The target is the flagellar biosynthetic protein FliR from Pseudomonadota, possibly a single domain of it.

Target sequence: MRWIVLLMMGLAFNGQANAEGMLEYKLTIKGGHFFPETVEVPAGVKFKLLITNQGPGPEEFESYELKKESVMGEGVTRPMVFAPLKPGTYPFFGEFHPETAKGRIIAK

Starting nanobody, numbered sequentially along the chain, as is the target: QLQLVESGGGLVQAGGSLRLSCTASGSTSLMGWFRQGPGKEREFVAYIDVVGGSPYYADSVKGRFTISRDNAKNTLYLQMNSLKSEDTAVYYCAAVGLSPSDKKVWGKGTRVTVSS

Co-folded model of the target and the binder:
């Protein structure tokens, strides 16, 4: 996959642009935990999460505020596209391990 | 639009067995059971991939509970053996439709009470 880096002035983000120029962030689920727990994205910019559940067992990405939910079996990778976000913190969780499967997107 | 109806809950003595059923009104890709005990958060119990039939269990029920599906009846089962008082809960069926973007749908729940 070819690397296209979008650099926002005054901000540092771990996203990589895909072939269409959209920022893409990797999110891994393992053992009922999200890695990383915090995903920092630029506010006002459309982006994609590429979410992989390494297992064991099922998990999900769910956010009430973002109105997103996707259930993933073991080994499944799911892309999710997000509209531009206002600055803020947007929690997410997985209901298969609610005590540990927690994280947040920070838009700034 | 997808609707789930659970049945089979009831009162049972410790060491006993009970079978729960969940009938789905439409096609599903994933089905499972969650439960919520008194004063506890809802927790995962068991899950099955409808295609391929690969079951997965929470550690607390592994070896005692068996999840299965009757494709002709569009019905999910949970066979619960060697029941313990800790298994007392409202049991919820959950399912996902065929689309990867489909959200999890819940049944109304069926109550299981395990007495000593």

Every structure and outcome here comes from computational prediction, and none from an experiment.

The first candidate carries the binder substitution D102W, and the modelled interface improves. The aspartate has no steady partner, whereas the tryptophan rests against target S70 and R78, and its backbone hydrogen-bonds to that of target V71. Binder P100 gives up its contacts with R78, but the exchange appears worthwhile, and this becomes the running best.

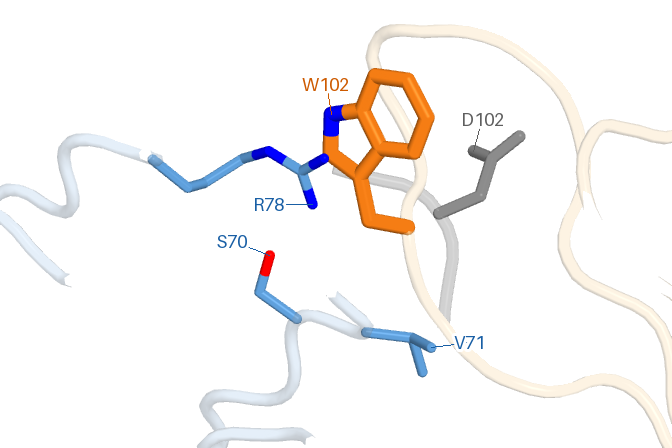
D102W beside target S70, V71 and R78, with the old side chain gray, the new one orange and target residues blue. Dashes in these pictures mark polar contacts in a single prediction; the text follows the consensus of the predictions, so the two can differ.

With V96W added, predicted binding is reduced. The tryptophan keeps the valine's contact with target V71, reaches target F96 and hydrogen-bonds to target E60. However, binder W102 loses its backbone bond to V71, and binder K103 and K104 lose their packing against target E69 and V71, respectively. The large ring probably crowds its neighbours, and V96 stays.

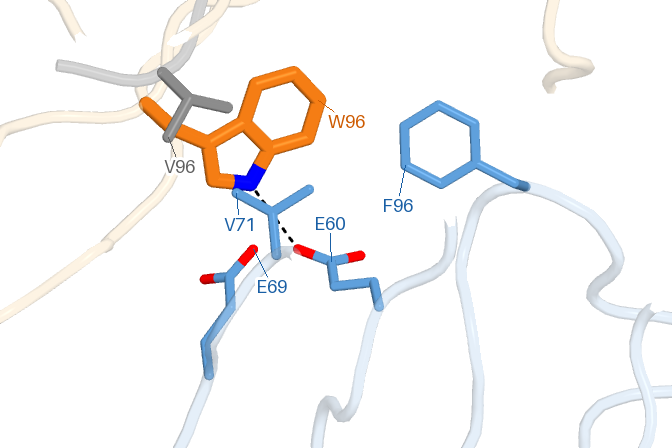
V96W with target E60, E69, V71 and F96.

L30M outperforms the running best in silico and is carried forward. The leucine only grazes target V71 and G73, while the methionine settles against V71. A longer, unbranched side chain plausibly reaches this hydrophobic spot more easily.

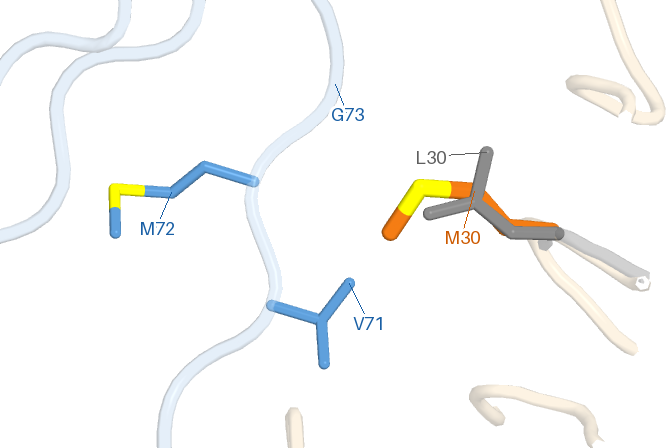
L30M near target V71, M72 and G73.

K104N is expected to reduce affinity sharply. The lysine forms salt bridges with an acidic cluster on the target, made of E60, E62, E69 and E95, and also lies against V71. Asparagine retains only the backbone hydrogen bond to E69. Being short and neutral, it presumably leaves those closely spaced carboxylates without a countercharge.

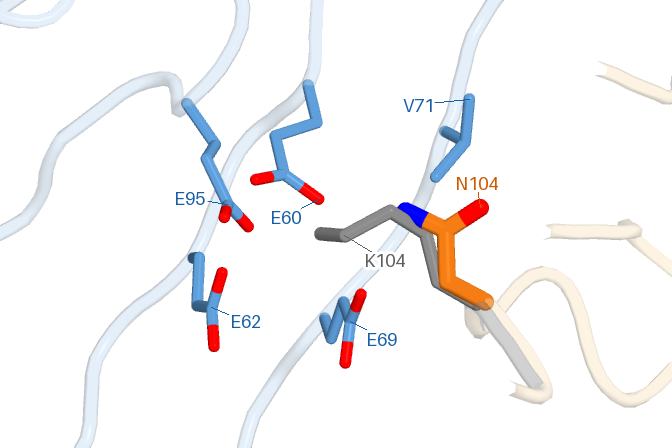
K104N with target E60, E62, E69, V71 and E95.

The next candidate is Y56I, and the modelled interface deteriorates greatly. The tyrosine lies along the target loop of P56, G57 and P58 and hydrogen-bonds to target H97, but isoleucine touches only G57. Aromatic rings stack well on prolines, and a branched aliphatic group seems a poor replacement for that flat face.

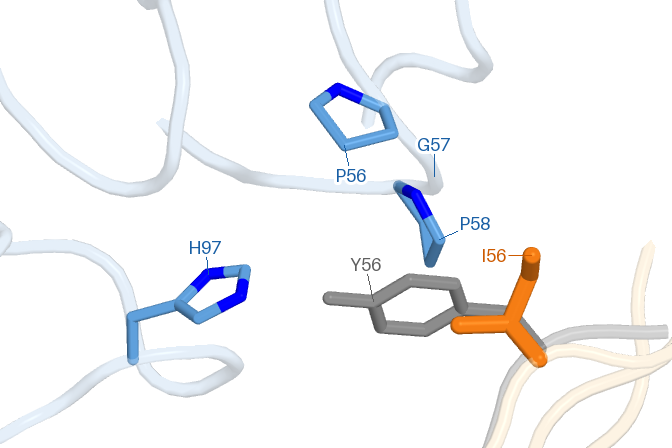
Y56I beside target P56, G57, P58 and H97.

K104P underperforms in silico by a wide margin. Proline has neither a charge nor a backbone NH, and although it touches target E95 and F96, the lysine's salt bridges and backbone bond are gone. The whole binder shifts: its M30 and F34 meet target P58, its F44 moves from target F96 to P56, and its F34 and R42 lose hold of target E95. This suggests that the residue at 104 also influences how the nanobody sits.

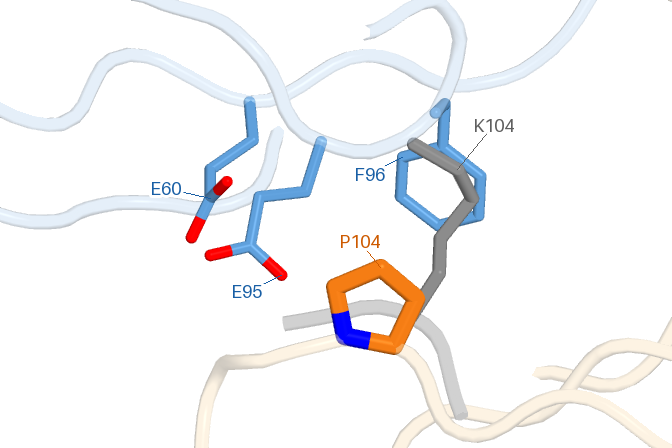
K104P with target E60, E95 and F96, the old binder laid onto the new pose.

W102E leaves predicted binding essentially unchanged, so W102 remains in the running best. Glutamate preserves the packing against target S70 and R78 and the backbone bond to V71, while adding a hydrogen bond to S70 and a salt bridge with R78. Extra polar contacts need not bring a net gain, perhaps because the groups involved must shed water to make them.

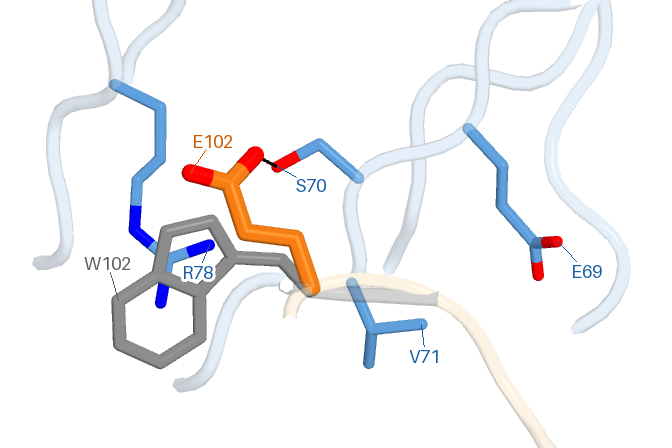
W102E with target E69, S70, V71 and R78.

W102Y performs about as well as the running best in silico and is not adopted. Tyrosine makes the same contacts with target S70, V71 and R78, so a single ring appears to be enough.

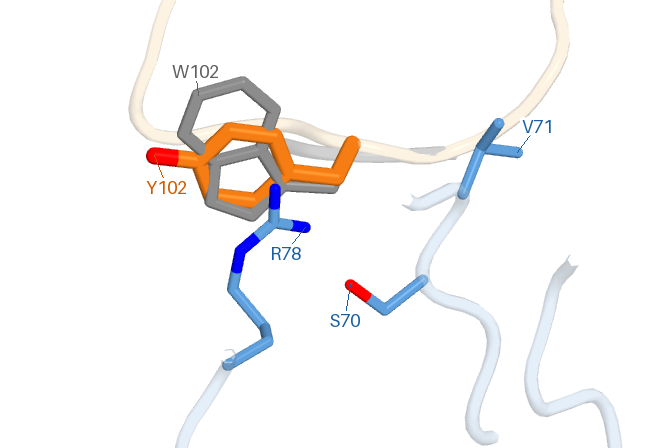
W102Y beside target S70, V71 and R78.

Under W102G, the modelled interface deteriorates. The backbone bond to target V71 survives, but glycine has no side chain to lay against target S70 and R78. Binder S101 gains a backbone hydrogen bond to S70, while binder K104 loses its own to target E69. The comparison suggests that side-chain packing supplies part of the value of position 102.

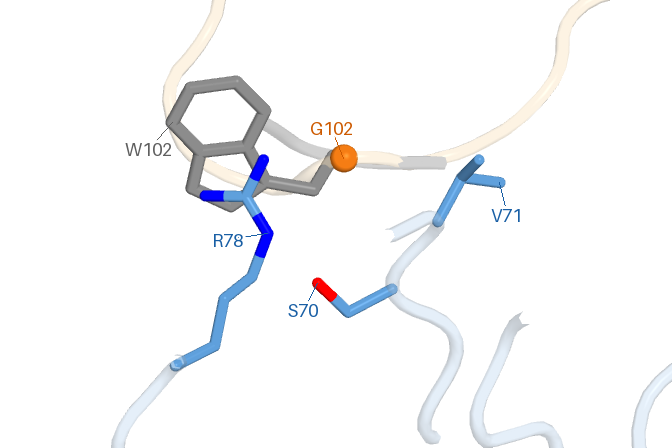
W102G with target S70, V71 and R78.

Predicted binding is about the same with Y47I, and the tyrosine stays. In the running best it touches target P58 and F96, and isoleucine does likewise. Neither the hydroxyl nor the aromatic ring seems essential for reaching this nonpolar patch.

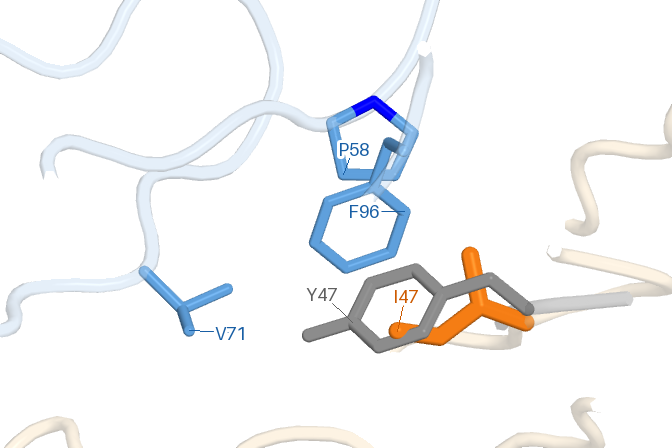
Y47I near target P58, V71 and F96.

Y56M greatly reduces predicted binding. Like isoleucine, methionine keeps target G57 but loses P56, P58 and the hydrogen bond to H97. Elsewhere, binder M30 picks up target P58 and binder K104 slips off target V71. Even a flexible hydrophobic chain apparently cannot stand in for the ring and its hydroxyl, though these candidates do not tell us which of the two matters more.

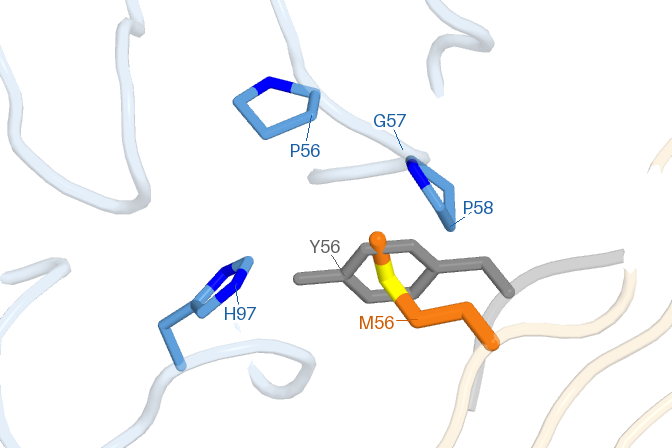
Y56M beside target P56, G57, P58 and H97.

The V96Y candidate underperforms badly in silico. Tyrosine touches target V71 just as valine does and gains no new partner, while binder K104 loses its packing on V71, as it does with V96W. Crowding is again a reasonable inference, although the contacts do not explain why tyrosine costs more than tryptophan.

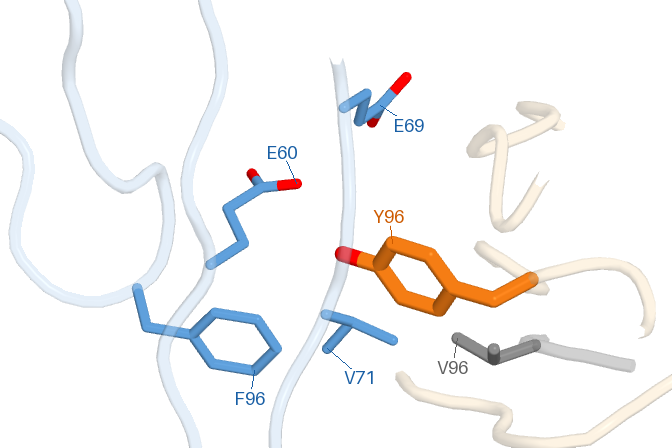
V96Y with target E60, E69, V71 and F96.

Y47W is expected to enhance affinity, and it joins D102W and L30M in the running best. The partners are still target P58 and F96, so the contacts alone do not account for the gain. The broader indole may cover this patch more fully than either tyrosine or isoleucine.

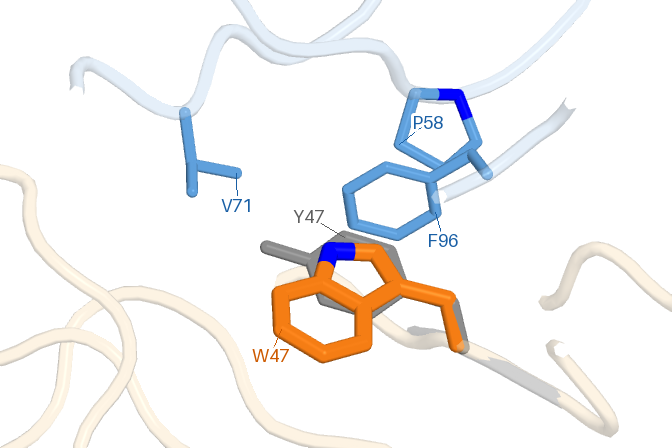
Y47W near target P58, V71 and F96.

With K103R, the modelled interface holds steady, and the lysine is retained. Both side chains lean on target E69 without forming a salt bridge, so one long, positively charged residue seems to serve as well as the other.

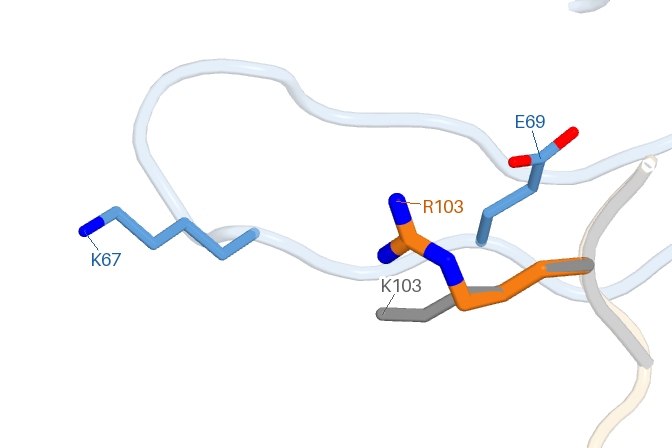
K103R beside target K67 and E69.

W102E, now made in the design carrying W47, again leaves predicted binding about level. Glutamate keeps the tryptophan's contacts and once more adds a hydrogen bond to target S70 and a salt bridge with target R78. The running best stays as it is.

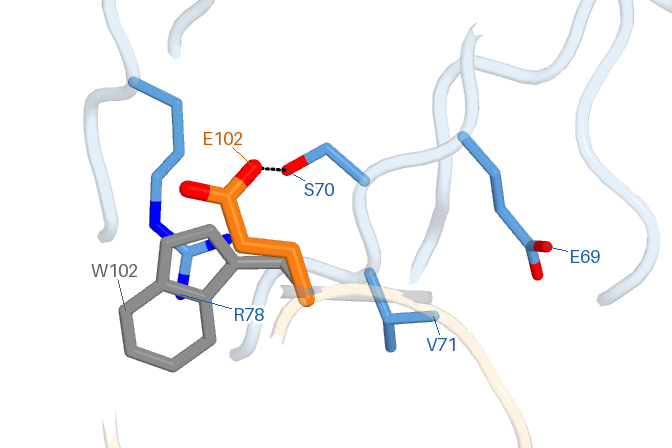
W102E in the W47 design, with target E69, S70, V71 and R78.

On the same background, W102Y makes no appreciable difference in silico. Packing against target S70 and R78 persists, as does the backbone bond to V71, so the substitution at binder position 47 does not seem to alter what 102 tolerates.

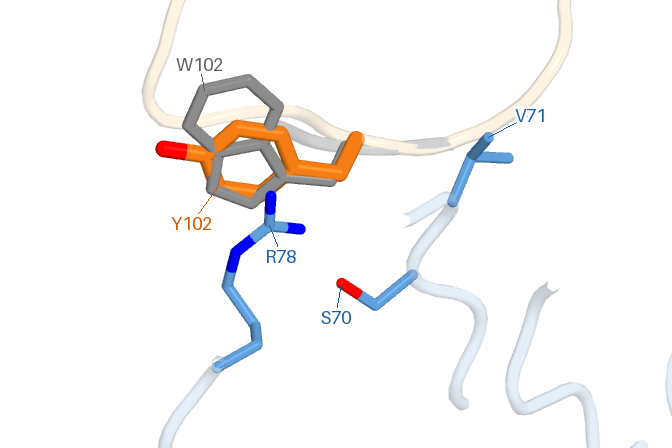
W102Y in the W47 design, with target S70, V71 and R78.

K104S makes the modelled interface deteriorate severely. Serine keeps the backbone bond to target E69 and adds another hydrogen bond to it, but forfeits every salt bridge and the packing on target E69 and V71. As with asparagine, a small polar group appears unable to replace the lysine's reach and charge.

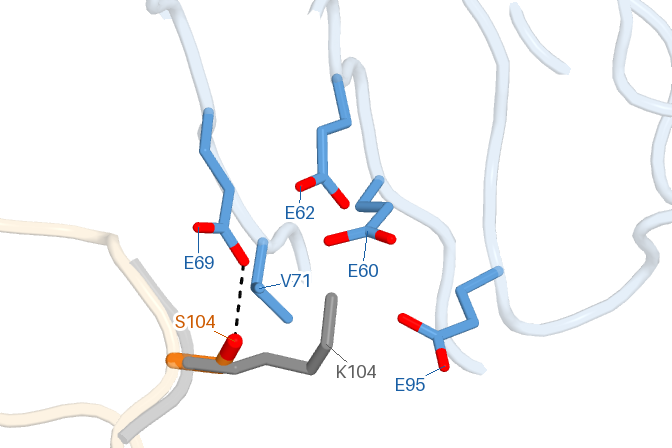
K104S with target E60, E62, E69, V71 and E95.

For W102F, predicted binding is effectively unchanged, and the tryptophan is kept. Phenylalanine reproduces the contacts with target S70, V71 and R78, which suggests that the ring here needs no polar group.

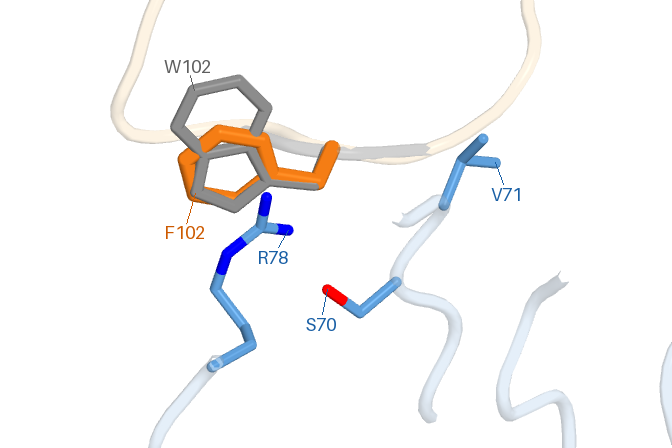
W102F beside target S70, V71 and R78.

The best design overall is L30M/Y47W/D102W, which far outperforms the starting nanobody in silico and has a confidently predicted interface.

Its sequence is: QLQLVESGGGLVQAGGSLRLSCTASGSTSMMGWFRQGPGKEREFVAWIDVVGGSPYYADSVKGRFTISRDNAKNTLYLQMNSLKSEDTAVYYCAAVGLSPSWKKVWGKGTRVTVSS

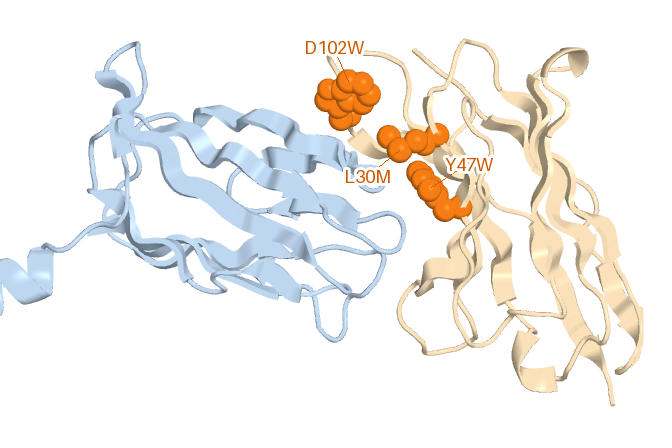
The whole complex, with the target pale blue, the binder pale orange and the side chains of L30M/Y47W/D102W as orange spheres.

Against this target, the predictions favor above all keeping binder K104 and Y56. The lysine offers a long, positive side chain to target E60, E62, E69 and E95, and the tyrosine offers a ring to the target's P56 to P58 loop and a hydrogen bond to H97. Binder F34, R42, F44 and W106 also gather around target E95 and F96, though no candidate tests them.

Around these anchors, the predictions favor close packing: methionine at binder position 30 against target V71, tryptophan at 47 over target P58 and F96, and a side chain at 102 that can lie against target S70 and R78. Tryptophan, tyrosine, phenylalanine and glutamate serve about equally there, as do lysine and arginine at 103. Position 96 fares best with the compact valine. The choices the predictions disfavor are large aromatics at 96, glycine or aspartate at 102, aliphatic replacements at 56, and short neutral residues or proline at 104.